Designing a nanobody against the RNA methyltransferase RlmB

The surface of RlmB covered by this nanobody is made of two helical stretches and the loops beside them, and it mixes exposed hydrophobic side chains with lysines and glutamates. The target is a 23S rRNA (guanosine-2251 2'-O)-methyltransferase from the Cyanobacteriota/Melainabacteria group.

Target sequence: MFRYRDLSELLELLKAKSEPPFFLLLDGIEDPHNLGAILRTAEAAGVHGVVIRKARQVPVTETVIKVSTGAANFVPIARVPNIAEAIRSLKKEMIKIVGVEIDGKRLYNEADYREAVALVIGSEGKGLSRLVKEQCDEVVRLPMKGKISSLNASVAAGIVLYEVLRQRGQGSP

Starting nanobody: QVQLQESGGGLVQAGGSLRLSCAVSGIISRYYLAYWYRQAPGKQRELVAIIKWAGSTEYADSAKGRFTISRDNTKNTVYLQMDNLKPEDTAVYYCNARLLGSEYWGQGTQVTVSS

Co-folded model of the target and the binder:
């Protein structure tokens, strides 16, 4: 049966890993299909833990578990009242915080993900909240060549998650 | 049980070099944060250098260009190479390791730099 962890449990599970920390923080994902797809992709990319917000965030429901094809049962998931506080806790462990936003100053593939990293994905409509964005060490963007101004949240997450996987696969981080 | 043991301190003339060692036991993962701090008499403990999760490093301004932190994972030992030492580097040097909310300290090793 699915069970939320707290953030300290996620950190404890990392002590057995032989990789630098790799976290995903979700700041207001509201669509259960997006959450399910994000969790599926996060599990496939080897994310060590996912942190979601309690309020104005879809919880991990049966629909989310189904859409994730069960990945929600394999990736540790913490639910926290405040993403900004979770960021502060991760920063104490020297985990770099990288937000993803349309106005990011760097392209997603120009940031270095080989050290410990947490990616932050904002809500479908509003992106990152102001406080969360301010706490990111950097904010990256995906390049857009067409007329459409944004990507589906789960697709954007997938691209950045697999860039982390790509960089870590090219040698020692 | 995690234990940190510093060695390599001593007396050295200004301009000389020392290499401090910190033997780390009880941490199985090679992915942990390691730090060197120092504390001169009557002063607060100050950060000298950090080696991070994947081996990247950061230095205090007073250490840049003169000190080098490194880690040998086969010996599970953290080093501080100190070159061009100055009398103001005189302090007790402490090794510190941090693993996901747990923090461990060595006993310290004295470095004395004579003019």
């Amino acid at each position: 049966m699915f069970r939320y962890r707290d953030l300290s449990e996620l950190l404890e599970l990392l002590k057995a890993k032989s990789e630098p920390p790799f976290f995903l923080l979700l700041d207001g994902i509201e669509d259960p299909h997006n959450l399910g797809a994000i969790l599926r992709t996060a599990e496939a990319a080897g994310v060590h833990g996912v942190v979601i917000r309690k309020a104005r965030q879809v919880p991990v429901t049966e629909t989310v578990i189904k859409v994730s094809t069960g990945a929600a049962n394999f990736v540790p998931i913490a639910r926290v009242p405040n993403i900004a506080e979770a960021i502060r806790s991760l920063k104490k462990e020297m985990i770099k915080i990288v937000g993803v936003e349309i106005d990011g100053k760097r392209l997603y593939n120009e940031a270095d993900y080989r050290e410990a990293v947490a990616l932050v994905i904002g809500s479908e409509g509003k992106g990152l909240s102001r406080l969360v964005k301010e706490q990111c060490d950097e904010v990256v963007r995906l390049p857009m060549k067409g007329k459409i101004s944004s990507l589906n949240a789960s697709v954007a997450a997938g691209i950045v998650l697999y860039e982390v996987l790509r960089q870590r696969g090219q040698g020692s981080p | 049980q995690v234990q940190l043991q510093e060695s390599g301190g001593g007396l050295v003339q200004a301009g000389g070099s020392l290499r401090l060692s910190c033997a780390v036991s009880g941490i199985i993962s090679r992915y942990y944060l390691a730090y060197w701090y120092r504390q001169a008499p009557g002063k607060q403990r100050e950060l000298v250098a950090i080696i991070k999760w994947a081996g990247s490093t950061e230095y205090a301004d007073s250490a840049k260009g003169r000190f080098t932190i490194s880690r040998d994972n086969t010996k599970n030992t953290v080093y501080l190479q100190m070159d061009n030492l100055k009398p103001e580097d005189t302090a007790v040097y402490y090794c510190n390791a941090r693993l996901l909310g747990s923090e461990y300290w060595g006993q310290g090793t004295q470095v004395t730099v004579s003019s």

Residues are numbered sequentially along each chain, not by an antibody scheme. All structures and binding effects here are computed estimates that await experimental confirmation. Each variant is built from, and compared with, the best design so far, called the incumbent.

With L33I in CDR1 and A54D in CDR2, the binder is predicted to fall far short of the starting design. Originally, Leu33 rests on the target's Glu93 and Met94, and the backbone of Ala54 hydrogen-bonds to the target's Glu115. The variant cannot be placed reliably. An aspartate beside Glu115 may be repelled, but either change could be responsible.

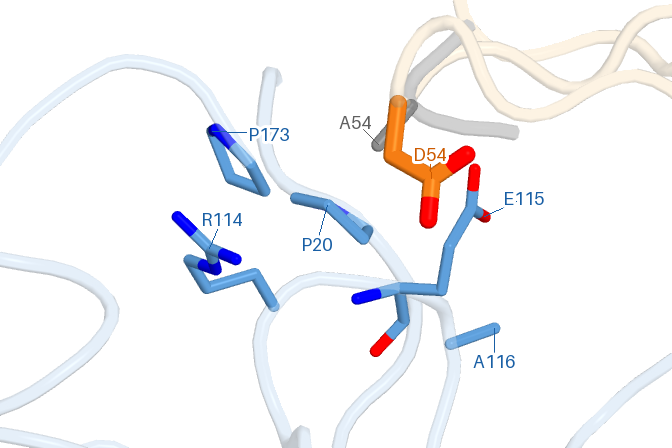
A54D, laid onto the earlier pose near target Arg114, Glu115 and Ala116, with the old side chain gray, the new one orange and target residues blue. Throughout, dashed lines are the polar contacts of just the one model drawn; some don't hold up in repeat predictions, and the text doesn't count them.

The K52R variant is predicted to bind worse than the incumbent. Lys52, in CDR2, lies against the target's Met94, whereas arginine lies against Glu115. Three binder contacts with the target's Glu93 also disappear: packing by Leu33, a hydrogen bond from Trp53 and a salt bridge from Arg98. The larger side chain apparently unsettles its neighbors.

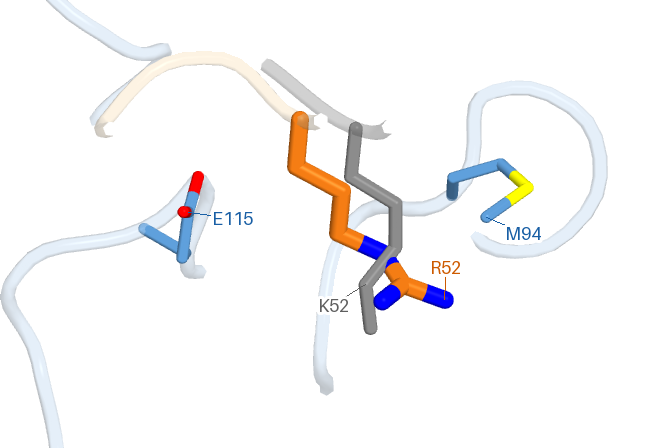
K52R with target Met94 and Glu115.

In the I50R variant, the modelled association is weaker than in the incumbent. Arginine still touches the target's Met94, as this CDR2 isoleucine does, but Leu33 and Arg98 lose their contacts with the target's Glu93. A compact hydrocarbon probably suits the methionine better than a long, charged side chain.

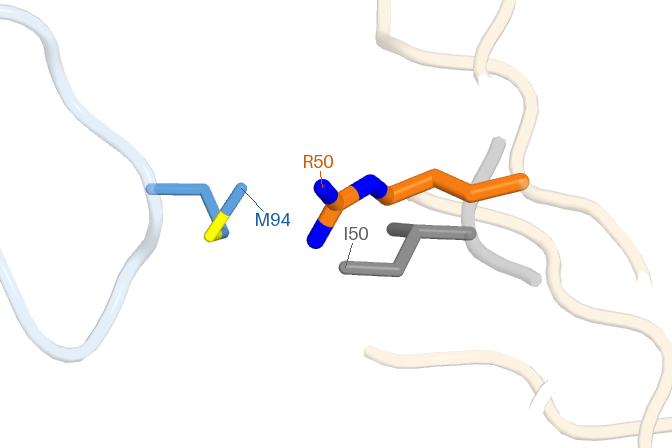
I50R with target Met94.

In the presence of L100P, predicted binding is greatly diminished. Leu100, in CDR3, nestles among the target's Leu11, Leu14 and Lys15 and makes a backbone hydrogen bond to Glu93. No dependable arrangement emerges with proline, which has less reach, lacks an amide hydrogen and may distort the loop.

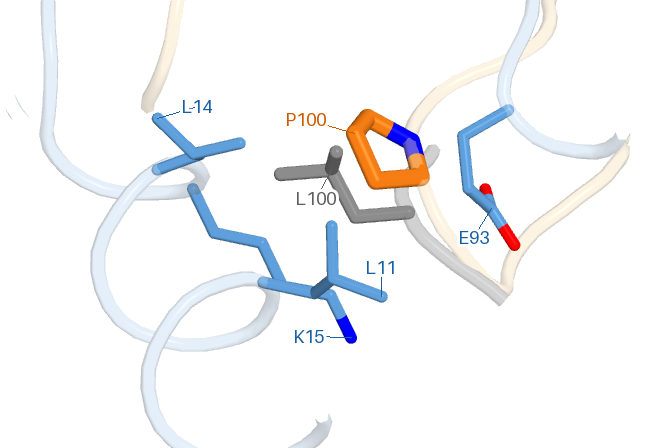
L100P with target Leu11, Leu14, Lys15 and Glu93.

With L33P and G101Q in place, the binder is predicted to outperform the incumbent. Pro33 keeps contact with the target's Met94 but not Glu93. In CDR3, Gln101 retains glycine's backbone hydrogen bond to Glu93, while adding packing against the target's Ser8 and Leu11 and a hydrogen bond to the Ser8 backbone. These additions could explain the gain, although the two changes are not tested separately. Both are carried forward.

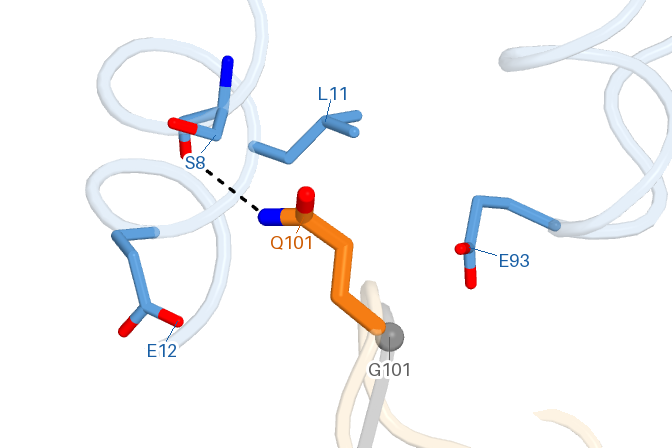
G101Q with target Ser8, Leu11, Glu12 and Glu93.

The variant combining A54T and S56A is judged a far worse binder in the prediction. In the incumbent, both CDR2 residues hydrogen-bond to the target's Glu115 through their backbones, and Ser56 adds a bond from its side chain. The variant's position is uncertain. Losing the hydroxyl, crowding the turn with a branched threonine, or both could be the cause.

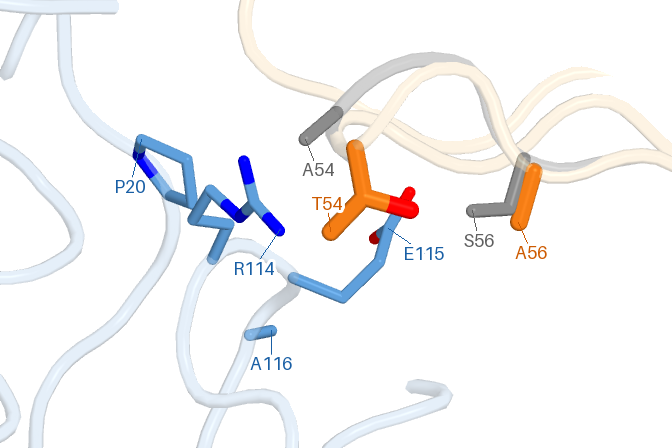
A54T and S56A, laid onto the earlier pose near target Arg114, Glu115 and Ala116.

When R98K and L99Y are combined in CDR3, the computed association is much weaker. Arg98 forms a salt bridge with the target's Glu93, and Leu99 leans on the target's Lys15. Lysine keeps the charge but has different hydrogen-bonding geometry, and tyrosine adds bulk. Without a trustworthy model of the complex, neither can be singled out.

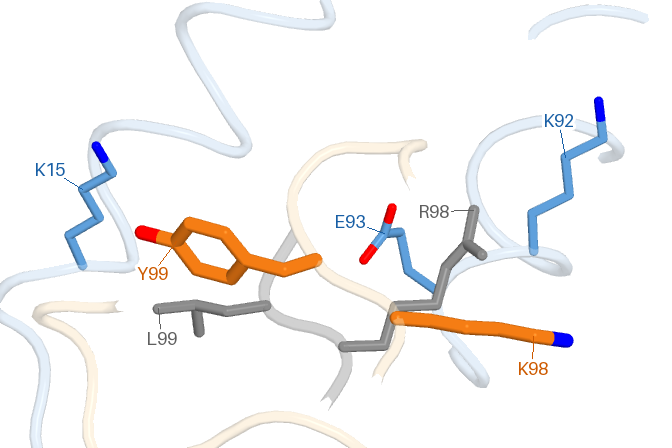
R98K and L99Y with target Lys15, Lys92 and Glu93.

In the presence of K52L and Q101K, predicted binding is diminished. Leu52 preserves contact with the target's Met94, but the binder's Ile50 loses it. Lys101 only grazes the target's Ser8 and Glu93, giving up glutamine's hydrogen bonds and packing. Either disturbance might account for the decline.

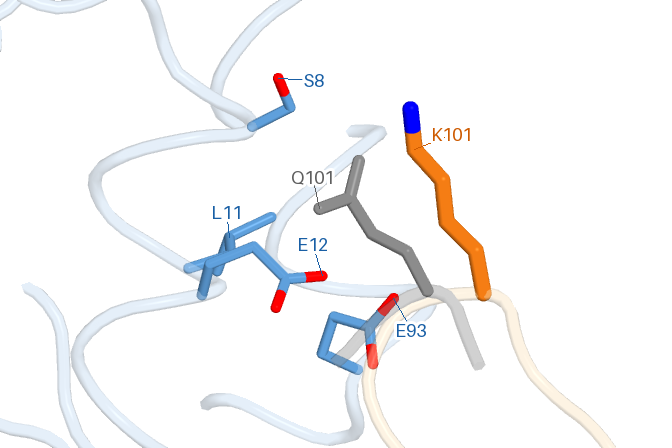
Q101K with target Ser8, Leu11, Glu12 and Glu93.

With S29Q in CDR1, the binder is expected to roughly match the incumbent. Ser29 hydrogen-bonds to the backbone of the target's Lys17, whereas glutamine merely brushes Lys15 and Lys17. Elsewhere, the binder's Gln101 gains a hydrogen bond to the target's Glu12, so loss and gain may cancel. The incumbent keeps serine.

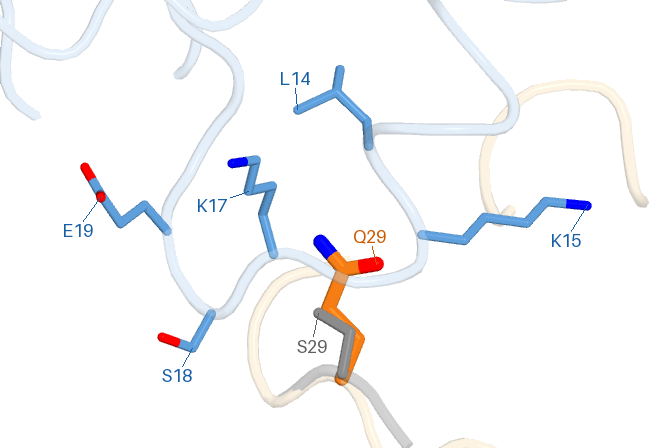
S29Q with target Lys15, Lys17 and Ser18.

The P33A variant is predicted to bind far worse. Pro33 sits against the target's Met94, and with alanine the binder finds no convincing position. Since both leucine and proline support an interface here, a methyl group may simply be too small to cover the methionine.

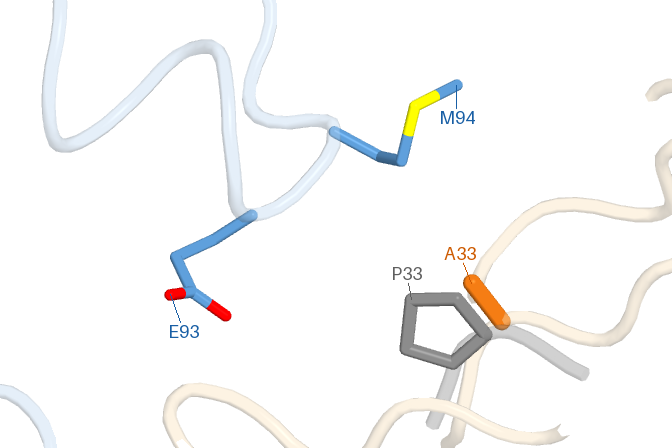
P33A with target Glu93 and Met94.

In the L100K variant, the modelled association is much weaker than in the incumbent. Lysine keeps the backbone bond to the target's Glu93 and forms a salt bridge with Glu12. However, it abandons the target's Leu14 and brings its positive charge close to Lys15, while the binder's Gln101 stops packing against the target's Ser8. A new salt bridge seems a poor trade for hydrophobic fit.

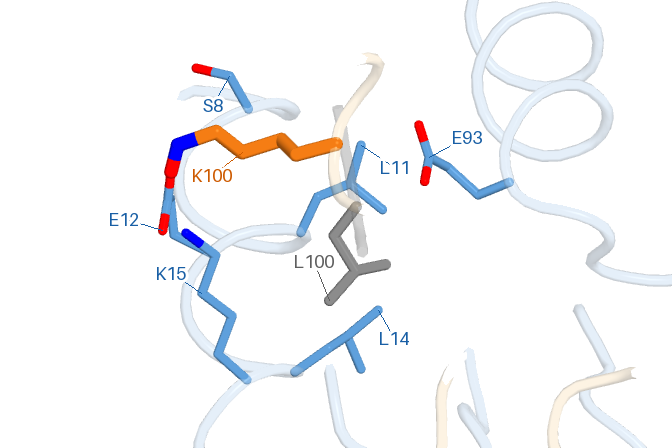
L100K with target Leu11, Glu12, Leu14 and Lys15.

In the presence of A54P, predicted binding falls sharply. Ala54 offers a backbone hydrogen bond to the target's Glu115, which proline cannot donate, and the variant has no well-defined placement. All three replacements at position 54 occur in variants that fare badly, suggesting a need for a small residue with a free amide, though only proline is tested alone.

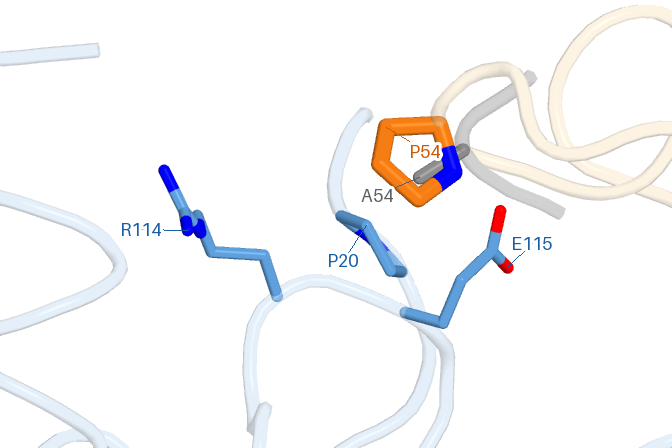
A54P, laid onto the earlier pose near target Pro20, Arg114 and Glu115.

With L100I in place, the binder is predicted to surpass the incumbent. Isoleucine keeps leucine's contacts with the target's Leu11, Leu14 and Lys15 but gives up those with Glu93, including the backbone hydrogen bond. The binder's Gln101 gains a bond to the target's Glu12. Taken with the proline and lysine variants, this suggests that nonpolar shape matters more at position 100 than its backbone bond. Ile100 is carried forward.

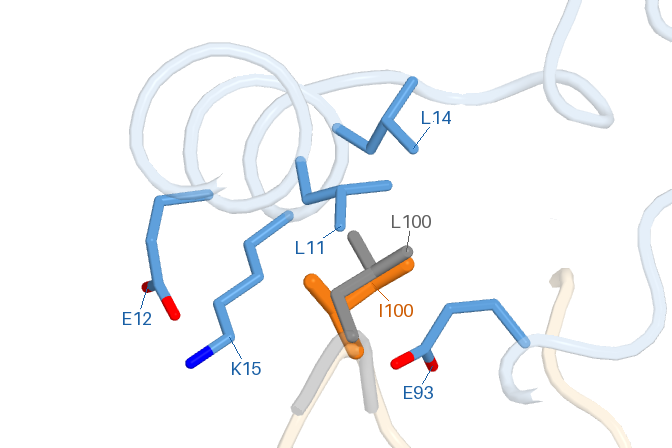
L100I with target Leu11, Leu14, Lys15 and Glu93.

The S102E variant is judged about equivalent to the incumbent in predicted binding. Ser102, in CDR3, scarcely reaches the target's Lys15. Glutamate forms a salt bridge with it but also approaches the target's Glu12, which the binder's Ile100 now touches. Attraction and repulsion plausibly offset each other, and serine stays.

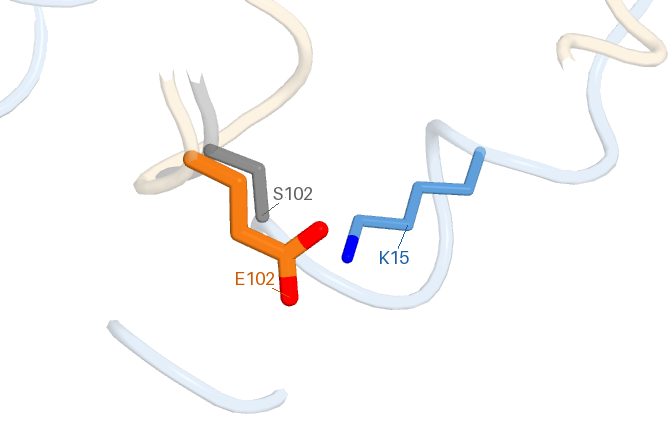
S102E with target Lys15.

In the variant carrying I100L and Q101S, the computed association is weaker. Leu100 touches the target's Glu93 in place of Lys15. The short Ser101 hardly meets Glu93 and loses glutamine's contacts with the target's Ser8, Leu11 and Glu12. Because leucine has already ranked below isoleucine, the decline cannot be assigned to serine alone.

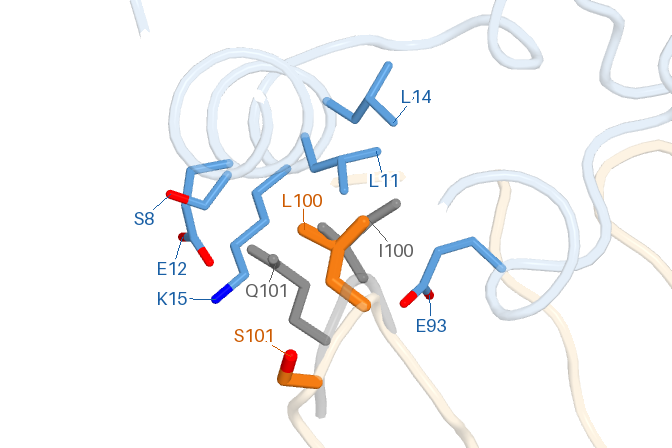
I100L and Q101S with target Ser8, Leu11, Glu12, Lys15 and Glu93.

In the presence of S29Q, now added to the Ile100 incumbent, predicted binding is enhanced. Here Ser29 makes only glancing contact with the target's Lys15 and Lys17, while glutamine settles against Lys15. This time the serine has no hydrogen bond to surrender, which may explain why a previously neutral change helps. Gln29 is retained.

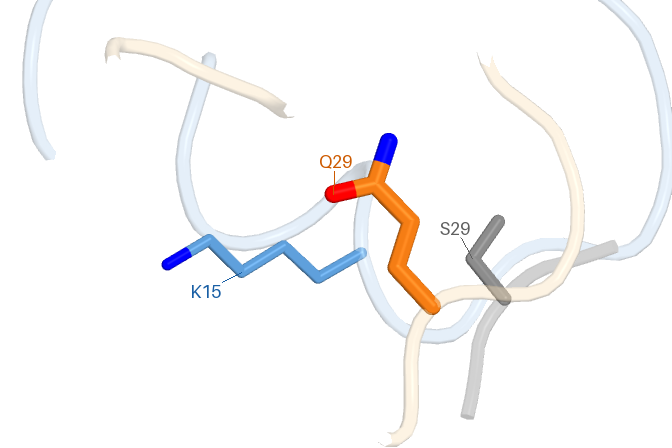
S29Q with target Lys15, the old binder laid onto the new pose.

The best design overall carries S29Q, L33P, L100I and G101Q. It is predicted to bind far better than the starting nanobody, and its interface is modelled with confidence.

Final nanobody: QVQLQESGGGLVQAGGSLRLSCAVSGIIQRYYPAYWYRQAPGKQRELVAIIKWAGSTEYADSAKGRFTISRDNTKNTVYLQMDNLKPEDTAVYYCNARLIQSEYWGQGTQVTVSS

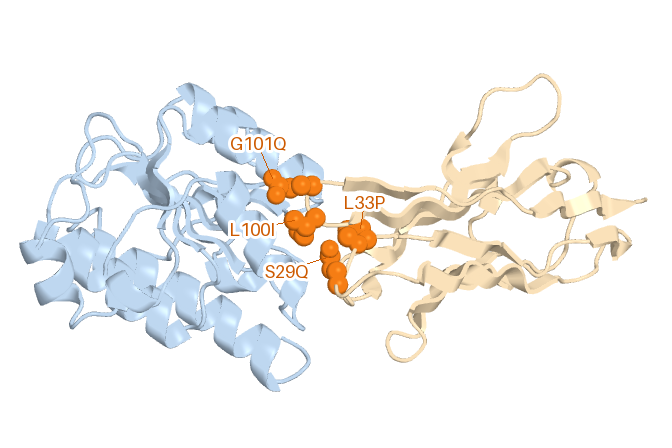
The final complex, with the target pale blue, the binder pale orange and side chains that differ from the start as orange spheres.

The predictions favor a binder that serves three parts of this target. On the helix bearing the target's Leu11, Leu14 and Lys15, they favor a branched hydrophobic residue at binder position 100, with isoleucine ahead of leucine. Glutamine at 101 supplies the reach and hydrogen bonding to engage the target's Ser8 and Glu12, and glutamine at 29 helps in the Ile100 background. The target's Met94 is covered by the binder's Pro33, Tyr35, Ile50, Lys52 and Trp53, where close nonpolar contact appears important. The target's Glu115 is held by the backbone of binder residues 53 to 56 and the Ser56 hydroxyl, an arrangement best left intact.

The predictions argue against proline at binder position 54 or 100, alanine at 33, arginine at 50 or 52, and lysine at 100. Added charge brings no predicted gain in these variants, even when it makes a salt bridge, perhaps because the target's Glu12 and Lys15 lie so close that a side chain attracted by one is repelled by the other.